# A nanobody against a SocA-like Panacea domain protein

The starting design was a nanobody (VHH) of 121 residues, and its target was an antitoxin SocA-like Panacea domain-containing protein from Arcobacteraceae.

Target sequence: MNIDMTKVANIILYMLHKQVKQLNDKKILIMLFLIDYNHLNFCGKKITKDKYKKSARYPEAVILSELFDIIANSEDLEEDDERIYLIQELFDYLDIEIKEKENFIELNFIKLPDEDFDESTFSKDEMKTIHKIVSLYKDFSSRNLANECFKIEEVRKTPKDEIII

Starting nanobody: QVQLVESGGGLVQAGGSLRLSCAASGFRFDVWRMEWYRQAPGKEREGVARINGDGHGTRYADSVKGRFTISRDNAKNTVYLQMNSLKPEDTAVYYCNVFLLLKGEGLTNYWGQGTQVTVSA

Backbone model:
Amino acid sequence: MNIDMTKVANIILYMLHKQVKQLNDKKILIMLFLIDYNHLNFCGKKITKDKYKKSARYPEAVILSELFDIIANSEDLEEDDERIYLIQELFDYLDIEIKEKENFIELNFIKLPDEDFDESTFSKDEMKTIHKIVSLYKDFSSRNLANECFKIEEVRKTPKDEIII
Amino acid sequence: QVQLVESGGGLVQAGGSLRLSCAASGFRFDVWRMEWYRQAPGKEREGVARINGDGHGTRYADSVKGRFTISRDNAKNTVYLQMNSLKPEDTAVYYCNVFLLLKGEGLTNYWGQGTQVTVSA
Repeated sequence: MNIDMTKVANIILYMLHKQVKQLNDKKILIMLFLIDYNHLNFCGKKITKDKYKKSARYPEAVILSELFDIIANSEDLEEDDERIYLIQELFDYLDIEIKEKENFIELNFIKLPDEDFDESTFSKDEMKTIHKIVSLYKDFSSRNLANECFKIEEVRKTPKDEIII
Repeated sequence: QVQLVESGGGLVQAGGSLRLSCAASGFRFDVWRMEWYRQAPGKEREGVARINGDGHGTRYADSVKGRFTISRDNAKNTVYLQMNSLKPEDTAVYYCNVFLLLKGEGLTNYWGQGTQVTVSA
């Protein structure tokens, strides 16, 4: 199953460049759903190539949510687990700061020195979608972003644990 | 146990060259980015060079661009810093660093003990 981690990392770098407020793992995941959903409707293709599953709180990114959980929980990966290379690709662009909260762990993303988003990673249409969604939602809380997801009919109609997109 | 052991430091005249080595063990070396840092007396530790896990992406501090080259040999679990055209301001303790995810430790920086580089006028 393929996710485009270079595009994921560059979208995160773009969000950092645009000073998206309180850019944590939850906000990233929800923003990526909104970006992929909107691009799918615009051009018939997702940008990150992740899948999104119906859950109670917000559309759950299948691959990327799992990777963030591995990082947050310091999970042991078997020697032959290829998911380590997806995590490595993310860390080639970014650092992550782990913040322990009362009831959960939060990941905060930090740009590595001299790593800026590379616009040439994206087509013109992809960049248009990314810019639109980031501009629209940069100041939204994670809760407000989740609420925006549930305004989408495809999200409401999808049965629990099934793929939305 | 993560271990990073630097070597290759020493005293050298300005204009000279040194090659630092960092022997690594205790983690999947070919996965994680590696960095060199340095710390001069009375100054904060600063980044010098960075190389990604596959060896193709490198980054350098402005003060060393064109003079220093970071490389890695994944077969030997070793990262190198080739330092050419050395200047007195390069005098510092040089540290090898890895930022990695390790079970039970979490996402953590690991540091070597450092190797002294002294550049005389």

All structures and binding effects described here were computed, and none was measured. Residues are numbered sequentially along each chain, without an antibody numbering scheme.

The nanobody sat on a helical surface of the target and the strand and loops beside it. In CDR1, Arg28, Val31 and Trp32 met the target around Ile84, Tyr85 and Gln88, while Arg33 formed a salt bridge with target Asp95. In CDR2, Asn52 rested on target Asp92, and Arg50 and Arg59 reached the target loop from Leu112 to Glu115. In CDR3, Phe99 and Leu107 packed against target Phe91.

Each candidate made one change to the parent, the best design up to that point.

## p.Gly53Leu

Gly53, in CDR2, only grazed target Asp92. With leucine there, the candidate ranked far worse, and the parent was kept. No binding pose could be predicted with confidence, so the cause is uncertain, but there may have been no room for a side chain.

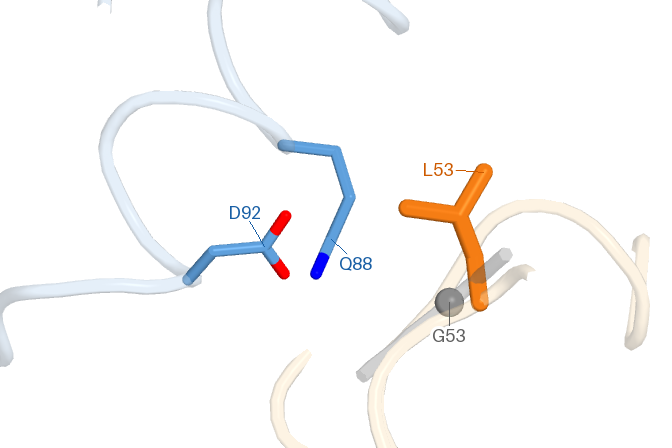
The p.Gly53Leu change near target Gln88 and Asp92, with the old side chain in gray, the new one in orange and target residues in blue. The close-ups each come from a single predicted structure, whose polar contacts are dashed; a bond that most other predictions lack is treated as absent in the text.

## p.Gly53Phe

The same glycine at the edge of target Asp92 was exchanged for an aromatic residue. This candidate was a poorer predicted binder and was dropped. Its pose was also unreliable. Phenylalanine cost less than the smaller leucine, so bulk alone could not explain the penalties.

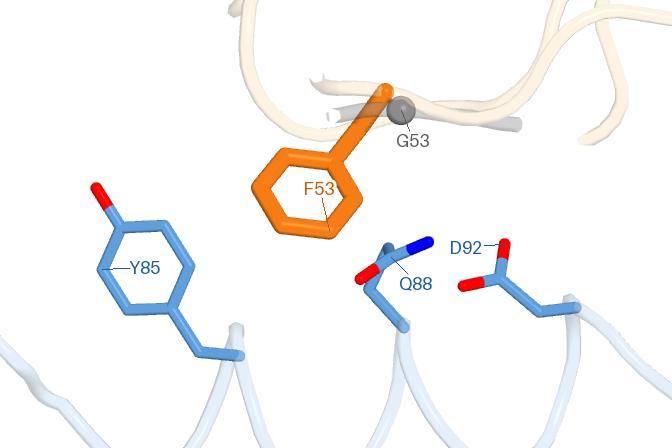
The p.Gly53Phe change with target Tyr85, Gln88 and Asp92.

## p.Arg50Phe

Arg50, in CDR2, packed against target Leu112, hydrogen-bonded to the backbone of Pro113 and formed a salt bridge with Glu115. Phenylalanine was predicted to destabilize the complex greatly, so arginine stayed. No dependable pose emerged. A phenyl ring offers neither charge nor hydrogen-bond donors, and this acidic loop probably needed them.

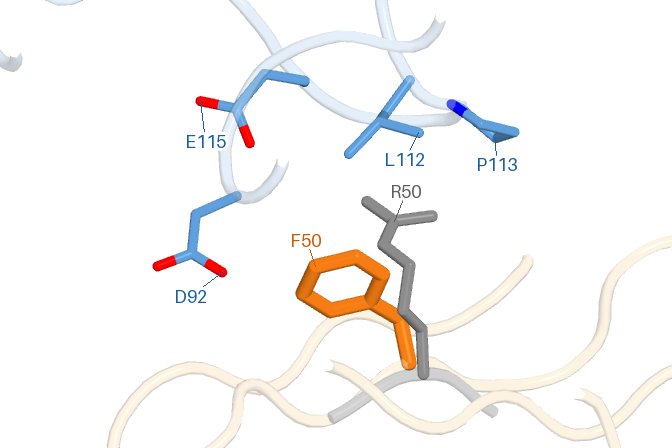
The p.Arg50Phe change with target Asp92, Leu112, Pro113 and Glu115.

## p.Val31Gly

Val31, in CDR1, lay against target Tyr85 and Gln88. The glycine candidate was predicted to bind far better and became the parent. Gly31 itself hardly reached Gln88, but the binder gained backbone hydrogen bonds from Asp30 to target Gln88 and from Gly53 to target Asp92. Removing the branched side chain probably let both loops settle against the helix, which suggests that a side chain making contacts can still be in the way.

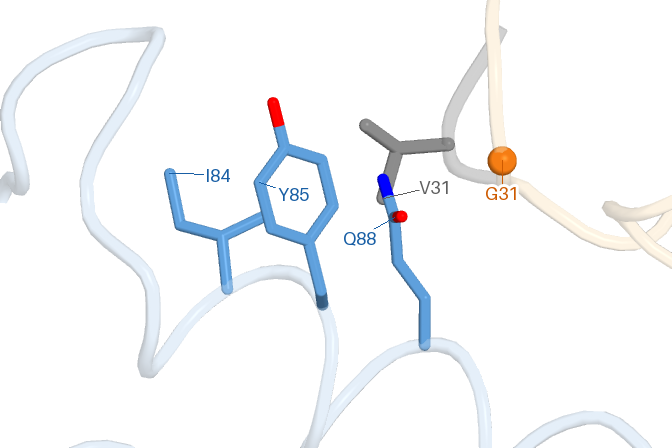
The p.Val31Gly change with target Ile84, Tyr85 and Gln88.

## p.Gly53Ser

In the new parent, the backbone of Gly53 hydrogen-bonded to target Asp92. Serine ranked worse and was not carried forward. It kept that bond and added another to Asp92, and binder Phe99 gained contact with target Ile96. However, the backbone bond to target Gln88 shifted from Asp30 to Gly31, and Trp32 came off target Phe91. Even a small side chain seemed to disturb the seating of CDR1.

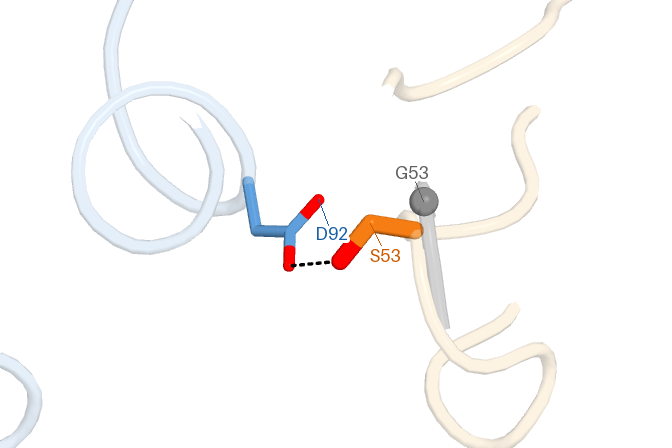
The p.Gly53Ser change beside target Asp92.

## p.Arg28Lys

Arg28, in CDR1, made a hydrogen bond to target Tyr85. Lysine left predicted binding about the same, and the parent stood. The shorter side chain merely brushed target Glu79 and Tyr85, which suggested that the original bond contributed little.

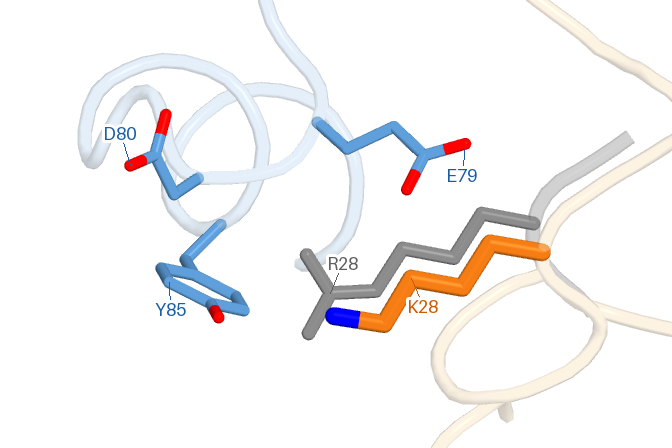
The p.Arg28Lys change with target Glu79, Asp80 and Tyr85.

## p.Leu101Val

Leu101, in CDR3, packed against target Ser74. Shortening it to valine gave a much poorer predicted binder, which was discarded. Val101 touched target Phe91 instead, and binder Trp32 picked up target Ile87. These contacts do not readily explain so large a loss, though valine may have lacked the reach to fill the space between the target helices.

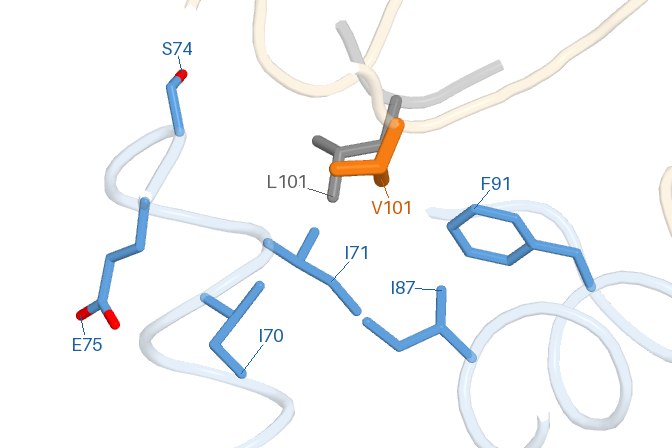
The p.Leu101Val change with target Ile70, Ile71, Ser74, Glu75, Ile87 and Phe91.

## p.Asn52His

Asn52, in CDR2, rested on target Asp92. Histidine was predicted to stabilize the complex, and this candidate became the parent. His52 packed on target Asp92 and Tyr93 and hydrogen-bonded to both the Asp92 backbone and Glu115. Binder Arg59 also gained packing against Glu115. With a nitrogen on each side of its flat ring, histidine appeared well shaped to link the target helix to the acidic loop.

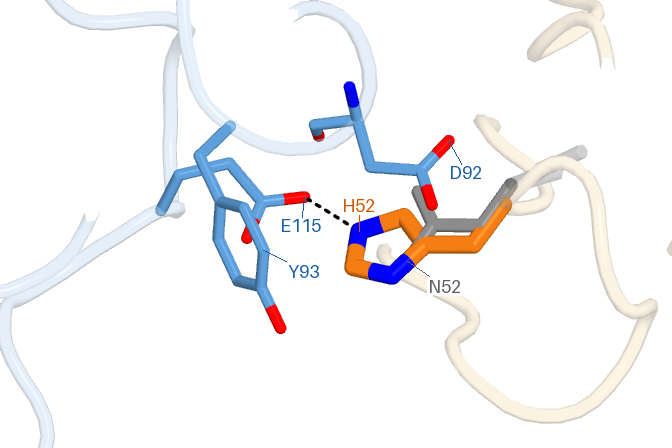
The p.Asn52His change with target Asp92, Tyr93 and Glu115.

## p.Lys103Arg

Lys103, in CDR3, lay against target Asp76. The arginine candidate ranked about level with the parent and was not adopted. Arg103 added a salt bridge to Asp76, while binder Trp32 lost contact with target Ile84. The two effects may have cancelled, or the bridge may have been worth little, as is common for ion pairs exposed to water.

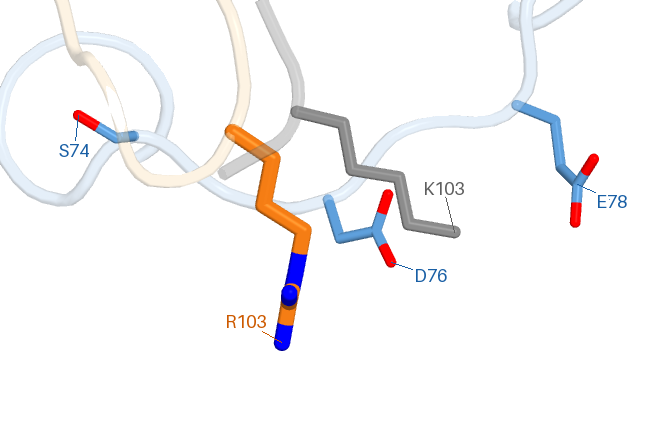
The p.Lys103Arg change with target Ser74, Asp76 and Glu78.

## p.Gly53Ala

Here a methyl group was added to Gly53, whose backbone bonded to target Asp92. The candidate was predicted to bind worse, so glycine remained. Ala53 preserved its own bond, but the one from binder Asp30 to target Gln88 disappeared, as it had with serine. All four replacements had fared worse, suggesting that this turn needed glycine's close approach or its unusual backbone freedom.

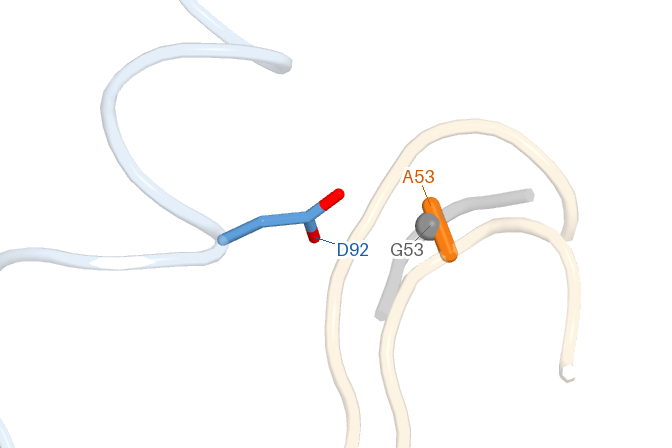
The p.Gly53Ala change beside target Asp92.

## p.Phe99Pro

Phe99, in CDR3, packed against target Phe91. Proline made little difference to the predicted stability of the complex, and the parent was retained. Pro99 scarcely touched Phe91, and the binder lost contacts from Trp32 to target Ile84 and from Leu107 to target Ile98. The contacts do not explain this tolerance, but the aromatic ring appeared dispensable.

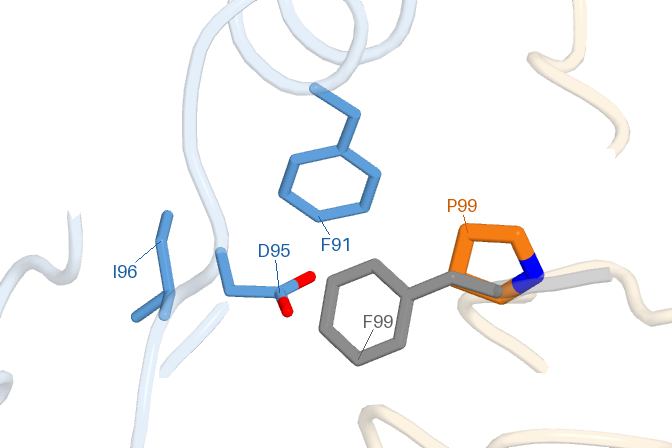
The p.Phe99Pro change with target Phe91, Asp95 and Ile96.

## p.Asp30Gly

Asp30, in CDR1, bonded to target Gln88 through its backbone. With glycine, the candidate was neither a clearly better nor a clearly poorer predicted binder, and aspartate stayed. Gly30 made the same bond, so this position seemed to contribute mainly through its backbone.

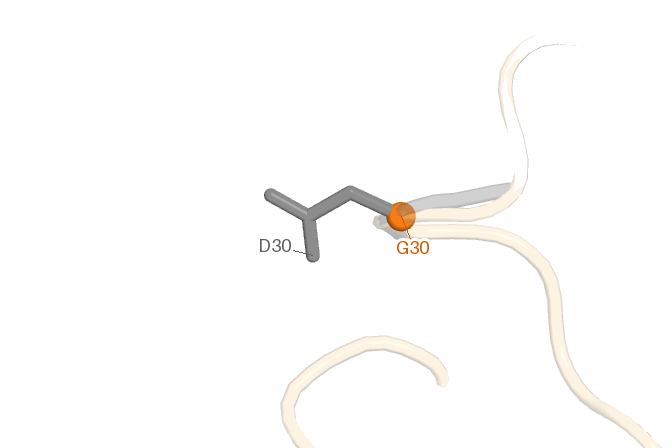
The p.Asp30Gly change, with no target residue close enough to be drawn.

## p.Arg50Ala

Arg50 still engaged target Leu112, Pro113 and Glu115 when it was trimmed to alanine. The result ranked far worse and was set aside. Ala50 made only glancing contact with target Asp114. Binder Arg33 gained salt bridges to target Asp114 and Glu115 and traded its bonds to the Phe91 and Leu94 backbones for one to Asp92, while Trp32 left target Ile84. As with phenylalanine, the missing charge and hydrogen bonds were the likely cause, and the rearranged Arg33 did not compensate.

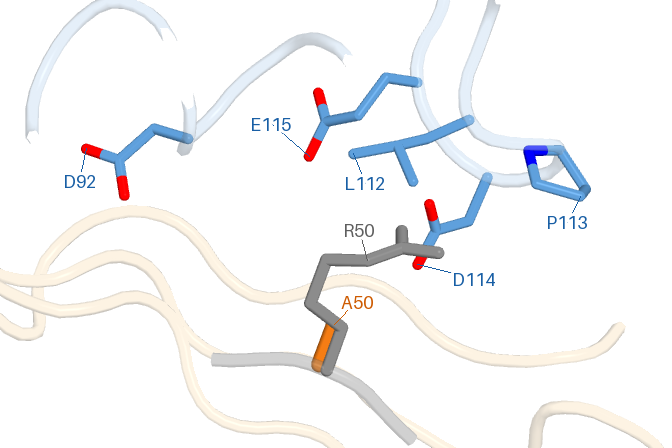
The p.Arg50Ala change with target Asp92, Leu112, Pro113, Asp114 and Glu115.

## p.His52Arg

His52 packed on target Asp92 and Tyr93 and hydrogen-bonded to the Asp92 backbone and Glu115. Arginine was predicted to destabilize the complex, so histidine was kept. Arg52 retained the packing but neither bond. Binder Trp32, Leu101 and Leu107 also lost contact with target Phe91, Ile71 and Ile96, respectively. Despite the acidic surroundings, geometry seemed to matter more here than positive charge.

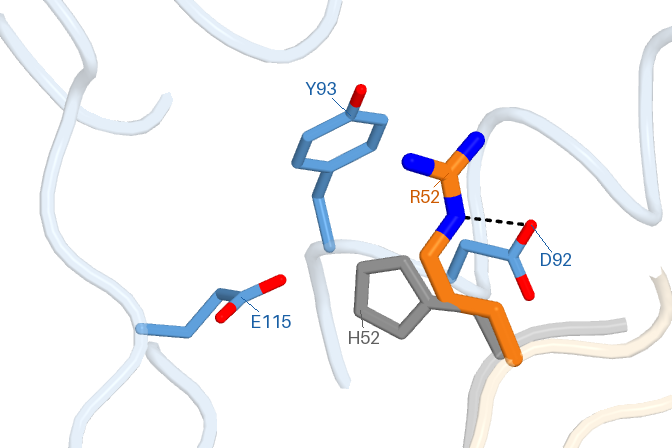
The p.His52Arg change with target Asp92, Tyr93 and Glu115.

## p.Gly31Asp

Gly31 was just within reach of target Gln88. Aspartate there was predicted to bind far worse, and the parent stood. Asp31 packed on Gln88, but the binder lost the Asp30 bond to that residue, the Trp32 contact with target Phe91 and the Arg33 salt bridge with target Asp95. Like valine, aspartate probably held CDR1 away from the helix, and its charge may have added repulsion from the acidic target.

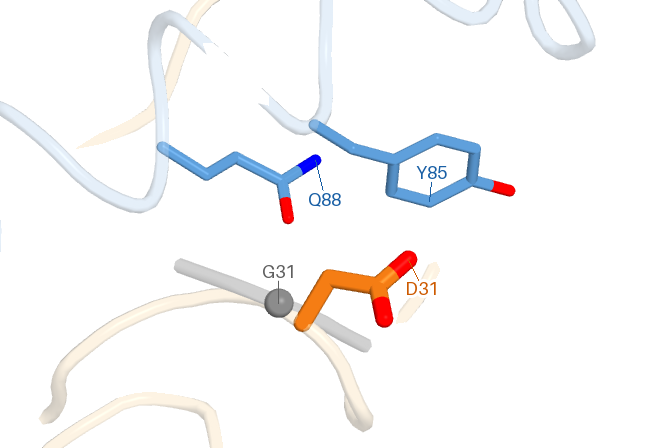
The p.Gly31Asp change with target Tyr85 and Gln88.

## p.Asp54Val

Asp54, in CDR2, had no lasting contact with the target. The valine candidate was a better predicted binder and became the parent. Val54 packed against target Tyr85, Gln88 and Glu89, and the backbones of both Val54 and Gly55 hydrogen-bonded to target Asp92. Removing a negative charge near Glu89 and Asp92 probably let the turn approach, while valine supplied a nonpolar surface to lie on the helix.

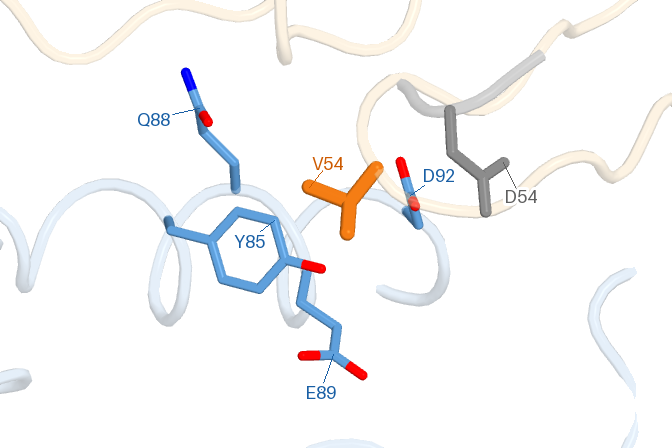
The p.Asp54Val change with target Tyr85, Gln88, Glu89 and Asp92.

## p.Leu102Met

Leu102, in CDR3, made a backbone hydrogen bond to target Ser74. Methionine ranked about the same and was not taken up. Met102 had no persistent target contact, and binder Leu101 lost its packing on target Ile87. Those losses apparently cost little, perhaps because the rest of CDR3 held the loop in place.

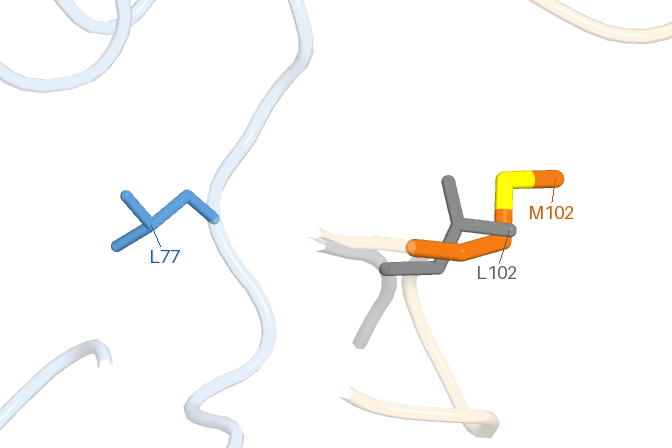
The p.Leu102Met change beside target Leu77.

## The final design: p.Val31Gly + p.Asn52His + p.Asp54Val

The best design carried these three changes. It ranked far better than the starting nanobody, and its interface was predicted with confidence.

Final nanobody: QVQLVESGGGLVQAGGSLRLSCAASGFRFDGWRMEWYRQAPGKEREGVARIHGVGHGTRYADSVKGRFTISRDNAKNTVYLQMNSLKPEDTAVYYCNVFLLLKGEGLTNYWGQGTQVTVSA

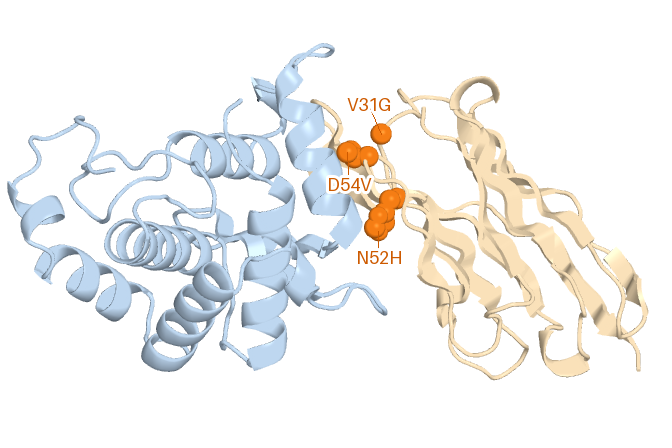
The whole final complex, with the target in pale blue, the binder in pale orange and the side chains that differ from the start as orange spheres.

## What this target wants from a binder

Along the target helix bearing Gln88 and Asp92, the predictions favored close approach by the binder's backbone. That meant glycine at 31 and 53, and valine rather than aspartate at 54, with the backbone of residues 53 to 55 bonding to Asp92.

Toward the target's acidic loop, they favored arginine at 50 and histidine at 52, both engaging Glu115. Binder Arg59 joined them there, and Arg33 paired with target Asp95, though neither was varied. Framework Asp62 remained near the like-charged target Asp114, an untested possible liability.

On the hydrophobic surface, the predictions favored leucine over valine at 101, which in the final design packed on target Ile70, Ile71, Leu77 and Ile87. Binder Trp32 and Leu107, both unvaried, covered target Phe91, and the CDR3 backbone bonded to target Ser74. Positions 28, 30, 99, 102 and 103 each tolerated the one alternative tried.

The predictions argued against adding side chains at 31 or 53, removing the arginine at 50, shortening 101, or assuming that an extra positive charge would help simply because the target is acidic.